The target is a nuclear transport factor 2 family protein from Xanthomonadales.

Target sequence: MQRGPGEVSVRPYLIVLSCLLSAACARQPDDEAIRAAITAGAASIEAHRAKDVLDLATDDFVGNDGVDRAGLANIVRAQLLGANTIGVRIGSVTVELHGERAVARFDADITDSSGRWIADRATTLHFETGWRREGRAWRCYNAKWSDDRS

Starting binder sequence: GAKERVIALVELMSDTLEYSIKKESNEMLPLVLKAIQEIIAIVKENGMPQAVLDAAKKLEAHVIKTIQGGGSVDAKKELLEATKEYRDFVKAN

The two are predicted to dock like this:
């Protein structure tokens, strides 16, 4: 099936659909699930969906200076209420799997069109995040972040 | 609109102060300051009543005084009450 104005023929649609159905039965590798969760978190920030960001964090989450999940919720709400446009770009993500736990490290380039919440309208944050399998999903139970100001 | 954004930010200030009081931790007080500074910006940019702006600037000064005074639990409780009074004032105006 041709989708949109592209020059896509009808016959590949049936093959693509069959492949998609087969892929829907396969479990996603753990490292890919964690990378997808990080990407989804970035997209949720850009979309101003605070709940979706916070759903990635476990109930026992701990971040910088011992901030817990309730404190994280306040940080996310402040950023989303204060900024008109937030851009988030995730760099390369390294994942170290350890059974039901993992460590993911990555940089996030964050922009803020207002300049009131990020002093230079842009910053790079360096993340080291701890992940735990909870049922069929991976959730973040700790995070450390720092910027380049030292 | 602008009024609803201001009220949401004041409620964030209240929740963050309650968190700070409960945890006996001042790490989140800069967030309270950022929130009142954003409120002032919104009030100015949207031409909200002068009385709303004057009250916001008074609340900002109270936030700054609380931070500079070391953020004692009693000072944070006073600030929380002032924050709730400002919320009610904005709702009425």
């Amino acid at each position: 099936m041709q989708r949109g104005p592209g020059e896509v023929s009808v016959r590949p649609y049936l093959i693509v659909l069959s492949c998609l159905l087969s892929a829907a039965c396969a479990r996603q590798p753990d490292d890919e699930a964690i990378r997808a969760a990080i990407t989804a978190g970035a997209a949720s920030i850009e979309a101003h969906r605070a709940k979706d960001v916070l759903d990635l964090a476990t109930d026992d989450f701990v971040g910088n200076d011992g901030v817990d999940r309730a404190g994280l919720a306040n940080i996310v709400r402040a950023q989303l209420l204060g900024a008109n446009t937030i851009g988030v770009r995730i760099g390369s993500v390294t994942v170290e799997l350890h059974g039901e736990r993992a460590v993911a490290r990555f940089d996030a380039d964050i922009t803020d069109s207002s300049g009131r919440w990020i002093a230079d309208r842009a910053t790079t944050l360096h993340f080291e995040t701890g992940w735990r399998r909870e049922g069929r999903a991976w959730r973040c139970y700790n995070a450390k972040w720092s910027d380049d100001r030292s | 609109g602008a009024k609803e954004r201001v009220i949401a930010l004041v409620e964030l200030m209240s929740d963050t102060l309650e968190y700070s009081i409960k945890k006996e931790s001042n790490e989140m007080l800069p967030l309270v300051l950022k929130a009142i500074q954003e409120i002032i910006a919104i009030v100015k940019e949207n031409g909200m009543p002068q009385a709303v702006l004057d009250a916001a600037k008074k609340l900002e000064a109270h936030v700054i005084k609380t931070i500079q005074g070391g953020g004692s639990v009693d000072a944070k409780k006073e600030l929380l009450e002032a924050t709730k009074e400002y919320r009610d004032f904005v709702k009425a105006n």

All structures and shifts in binding described here are computed predictions, not measurements.

## Mutant 1

Changing L to Y at binder position 31 seems to hurt predicted binding greatly relative to the starting design, the initial baseline. L31, in helix 2, rests against target N74 and A78. The mutant cannot be placed reliably, perhaps because tyrosine is too bulky for this site.

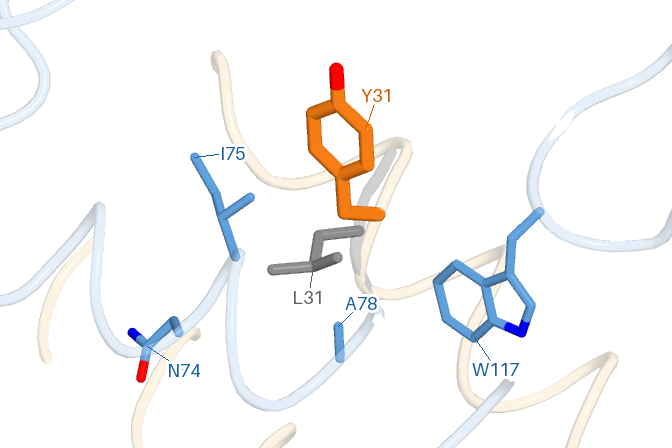
L to Y at position 31, overlaid on the baseline pose, with the old side chain gray, the new orange, and target N74, I75, A78 and W117 blue. In every panel, a dashed line is a polar contact in that particular model; a bond that most other predictions lack is treated as absent in the text.

## Mutant 2

With T to H at position 16, modelled engagement with the target likely fades sharply. T16, in helix 1, only grazes target N74, and histidine yields no dependable binding mode. There may be little room for a ring.

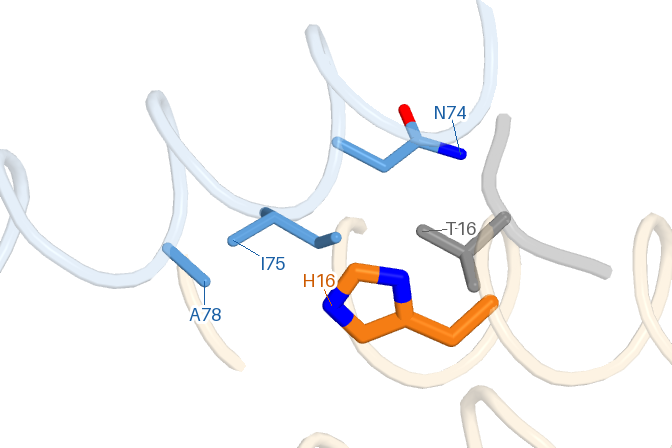
T to H at position 16, beside target N74, I75 and A78.

## Mutant 3

With Y to Q at position 19 in place, predicted binding falls steeply. Y19 hydrogen-bonds to the backbone and side chain of target D68 and lies against D68, A70 and G71. The mutant's placement is uncertain; glutamine plausibly offers too little nonpolar surface for this patch.

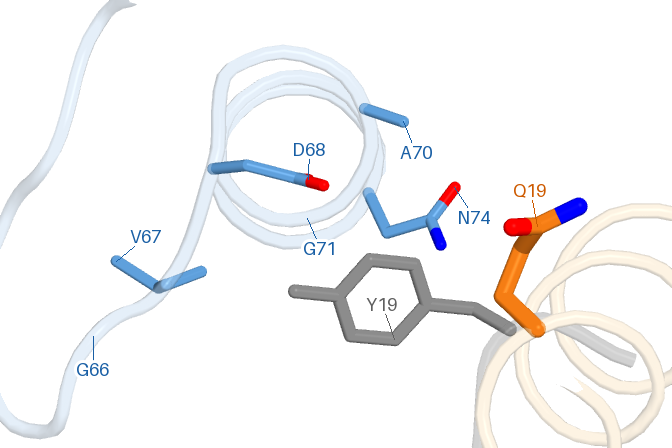
Y to Q at position 19, overlaid on the baseline pose, near target D68, A70 and G71.

## Mutant 4

Changing E to Q at position 38 seems to hurt predicted binding. E38, in helix 2, contacts target G82 and W117 and forms a salt bridge with R116. No reliable pose emerges for glutamine, which may give up the charge pairing without adding hydrophobic contact in return.

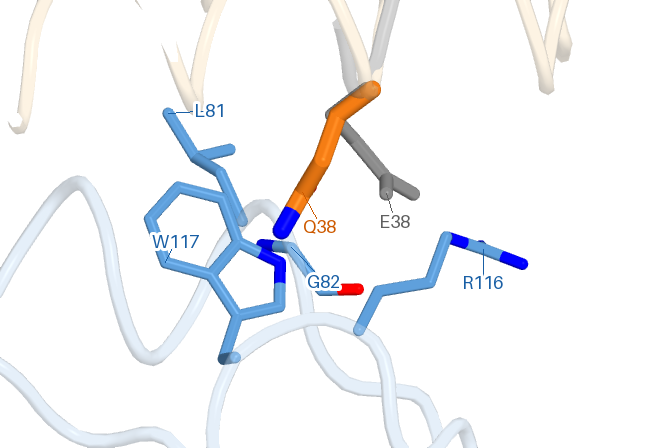
E to Q at position 38, overlaid on the baseline pose, near target G82, R116 and W117.

## Mutant 5

For L to V at position 12, computed engagement likely intensifies greatly. L12, in helix 1, touches target N74, R77, A78 and L81, whereas valine keeps only R77 and A78. Binder R5 gains a hydrogen bond to the target L81 backbone, and binder L31 reaches target W117, suggesting that the smaller side chain lets the helices seat better. This mutant becomes the baseline.

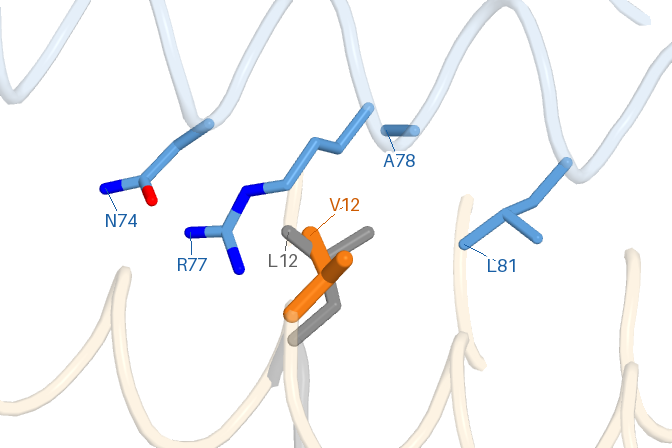
L to V at position 12, facing target N74, R77, A78 and L81.

## Mutant 6

With M to F at position 28, predicted binding falls. This helix 2 residue keeps target I75 but trades G71 for V67. Polar links from binder R5, E38 and E45 to target L81, W117 and R116, respectively, disappear. A rigid ring may fit less readily than flexible methionine, which is retained.

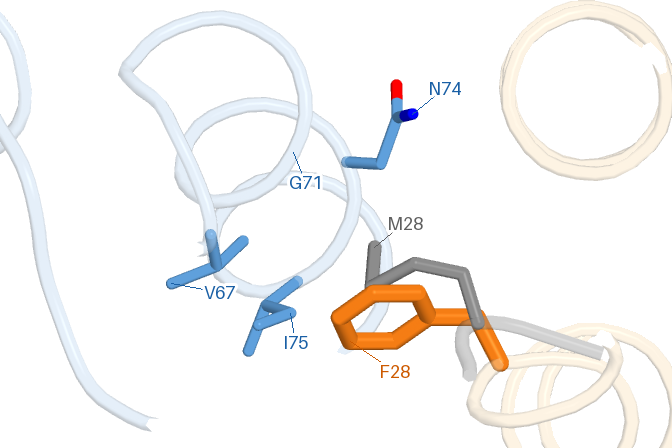
M to F at position 28, near target V67, G71 and I75.

## Mutant 7

Changing K to L at position 23 seems to hurt modelled binding severely. The salt bridge to target D68 gives way to contacts with G66 and V67, and the binder shifts. Its S25 and E27 gain hydrogen bonds to target D65 and N64, while its R5 and A8 lose target L81 and its V12 loses R77. The salt bridge probably keeps helix 1 in register.

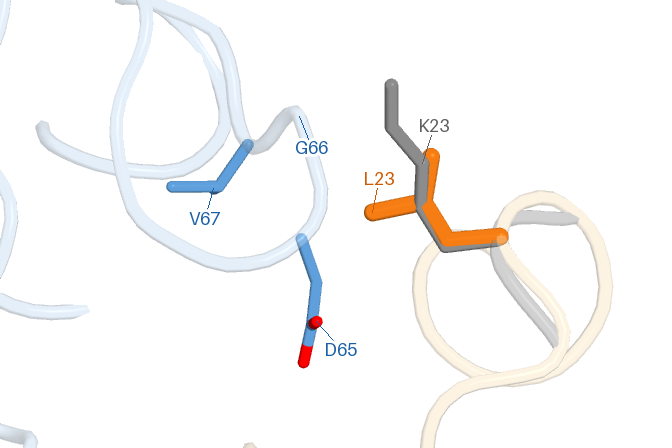
K to L at position 23, with the baseline binder overlaid on the new pose, near target D65, G66 and V67.

## Mutant 8

For L to F at position 9, predicted engagement likely remains steady. Phenylalanine keeps target L81 and adds G82 and W117, but binder E38 loses its G82 contact and W117 hydrogen bond, and binder K34 its bond to the target R116 backbone. Gains and losses apparently cancel, and L9 stays.

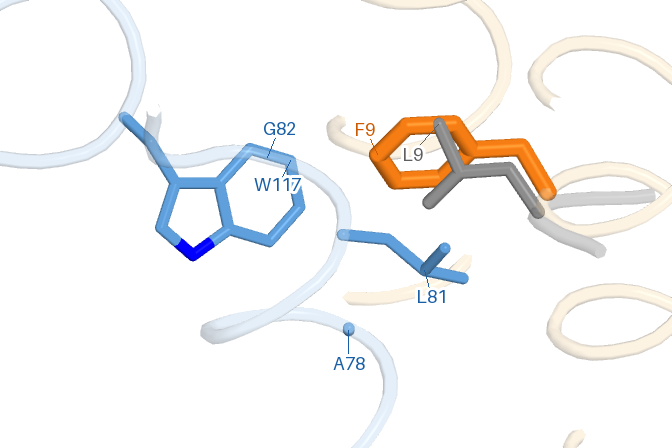
L to F at position 9, beside target L81, G82 and W117.

## Mutant 9

With L to T at position 31, computed binding falls. The baseline leucine sits against target N74, I75, A78 and W117; threonine merely brushes the first three. Binder R5 and K34 also lose backbone hydrogen bonds to the target. Together with the tyrosine result, this suggests a site suited to a medium-sized hydrophobic residue.

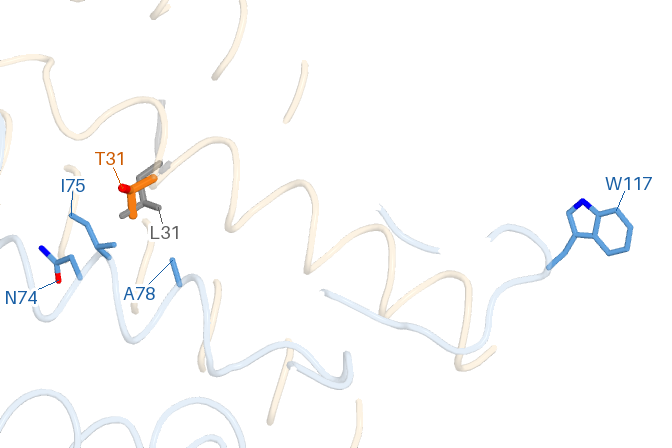
L to T at position 31, facing target N74, I75, A78 and W117.

## Mutant 10

Changing T to L at position 16 seems to hurt predicted binding greatly. Leucine makes fuller contact with target N74, and binder Y19 and M28 reach target V67. However, binder L31 loses N74, and binder R5 and A8 lose target L81. As with histidine, added bulk may disturb the surrounding fit.

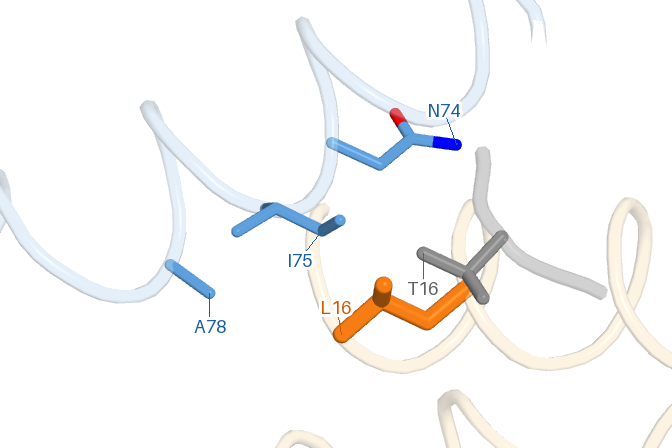
T to L at position 16, beside target N74, I75 and A78.

## Mutant 11

For Y to R at position 19, modelled engagement likely fades. Arginine forms a salt bridge with target D68 and keeps A70, but loses G71 and the D68 backbone hydrogen bond. Binder T16 gains a hydrogen bond to target N74, while binder V12 and L31 lose target A78. The new polar contacts apparently do not repay the lost packing.

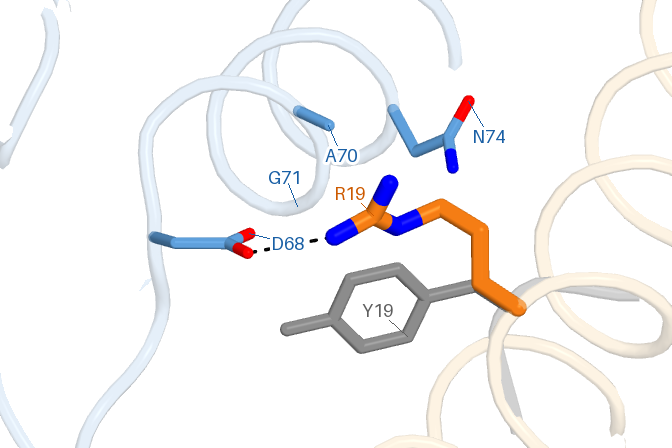
Y to R at position 19, with the baseline binder overlaid on the new pose, near target D68, A70 and G71.

## Mutant 12

With E to K at position 27 in place, predicted binding rises. E27, in a binder loop, puts a negative charge against target D65. Lysine scarcely reaches D65, so relief of repulsion is the likely benefit, although binder R5 loses its hydrogen bond to target L81. K27 joins V12 in the baseline.

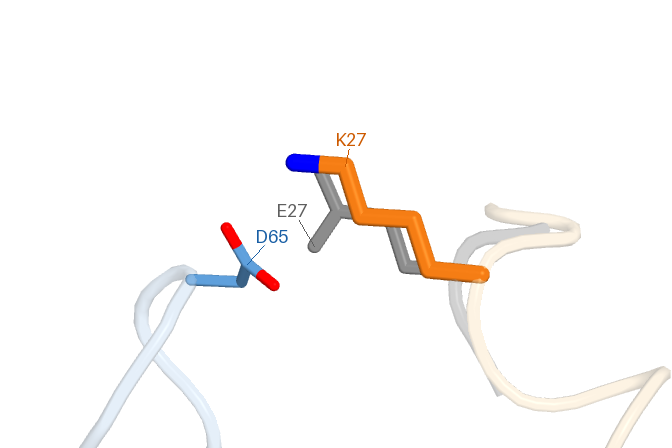
E to K at position 27, beside target D65.

## Mutant 13

Changing Y to K at position 19 seems to hurt computed binding severely. Tyrosine hydrogen-bonds to target D68 and covers A70 and G71, whereas the lysine mutant has no trustworthy pose. As with arginine, a charge complementary to D68 appears insufficient.

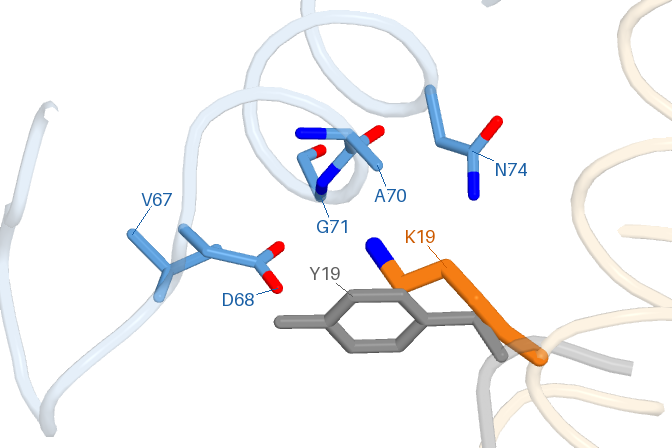
Y to K at position 19, near target D68, A70 and G71.

## Mutant 14

For Y to L at position 19, predicted engagement likely holds steady. Leucine keeps only target A70, and binder A41 and E45 lose target R116. In exchange, binder R5 hydrogen-bonds to the target backbone at L81 and G82, and binder T16 to target N74. These bonds may compensate, making tyrosine's bond to D68 dispensable. The baseline keeps Y19.

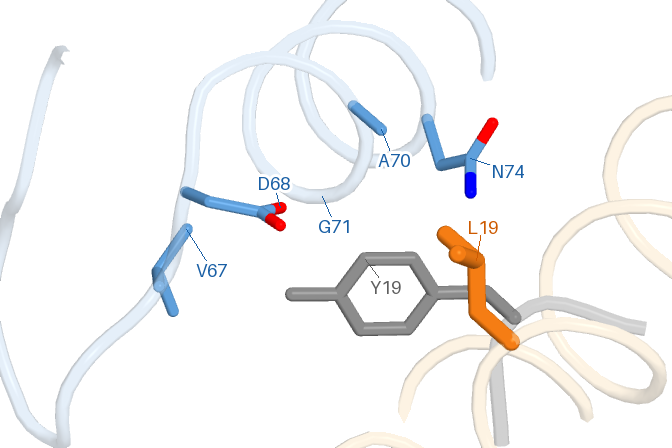
Y to L at position 19, near target D68, A70, G71 and N74.

## Mutant 15

With E to F at position 38, modelled binding rises. Glutamate's salt bridge to target R116 and hydrogen bonds to A83 and W117 are lost, and phenylalanine lies against A78 and G82. Binder R5 gains hydrogen bonds to target L81, A83 and N84, while binder L31 and K34 leave target W117 and K34 releases the R116 backbone. Covering small target residues with a ring may supply what glutamine could not. The change is kept.

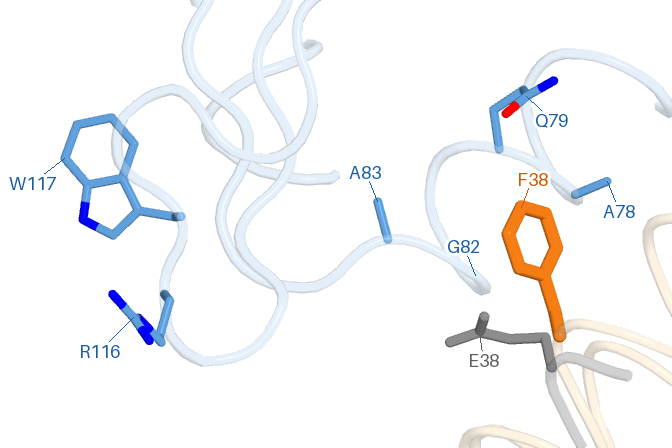
E to F at position 38, near target A78, G82, A83, R116 and W117.

## Final design and target preferences

The best design carries L to V at position 12, E to K at position 27 and E to F at position 38. It has a confidently modelled interface and is predicted to bind far better than the start.

Final binder sequence: GAKERVIALVEVMSDTLEYSIKKESNKMLPLVLKAIQFIIAIVKENGMPQAVLDAAKKLEAHVIKTIQGGGSVDAKKELLEATKEYRDFVKAN

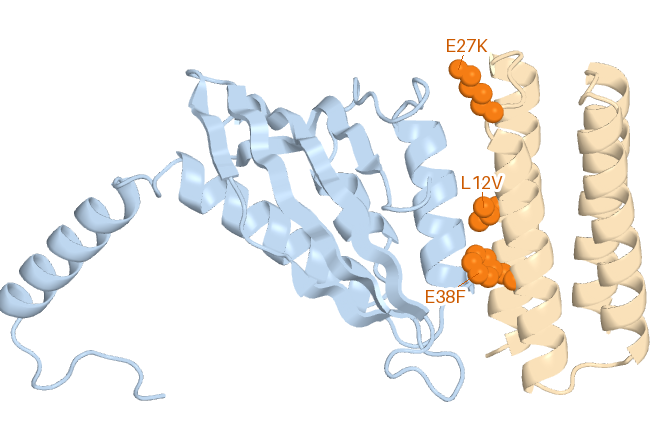
The final complex, with the target pale blue, the binder pale orange and the side chains that differ from the start as orange spheres.

The predictions favor a closely fitted hydrophobic face along the target helix from A70 to G82. On the binder, this means compact valine at 12, flexible methionine at 28, leucine at 31 and phenylalanine at 38, with A8 and L9 against target L81. Position 19 accepts tyrosine or leucine, apparently for their nonpolar surface.

Polar contacts border this face. Binder K23 pairs with target D68, and lysine is preferred to glutamate at position 27, near target D65. Binder D15 pairs with target R77, and binder R5 hydrogen-bonds around the target helix's end, although neither is varied here.

The predictions disfavor added bulk at 16, phenylalanine at 28, tyrosine or threonine at 31, long polar or positively charged side chains at 19, glutamine at 38, and loss of the salt bridge at 23.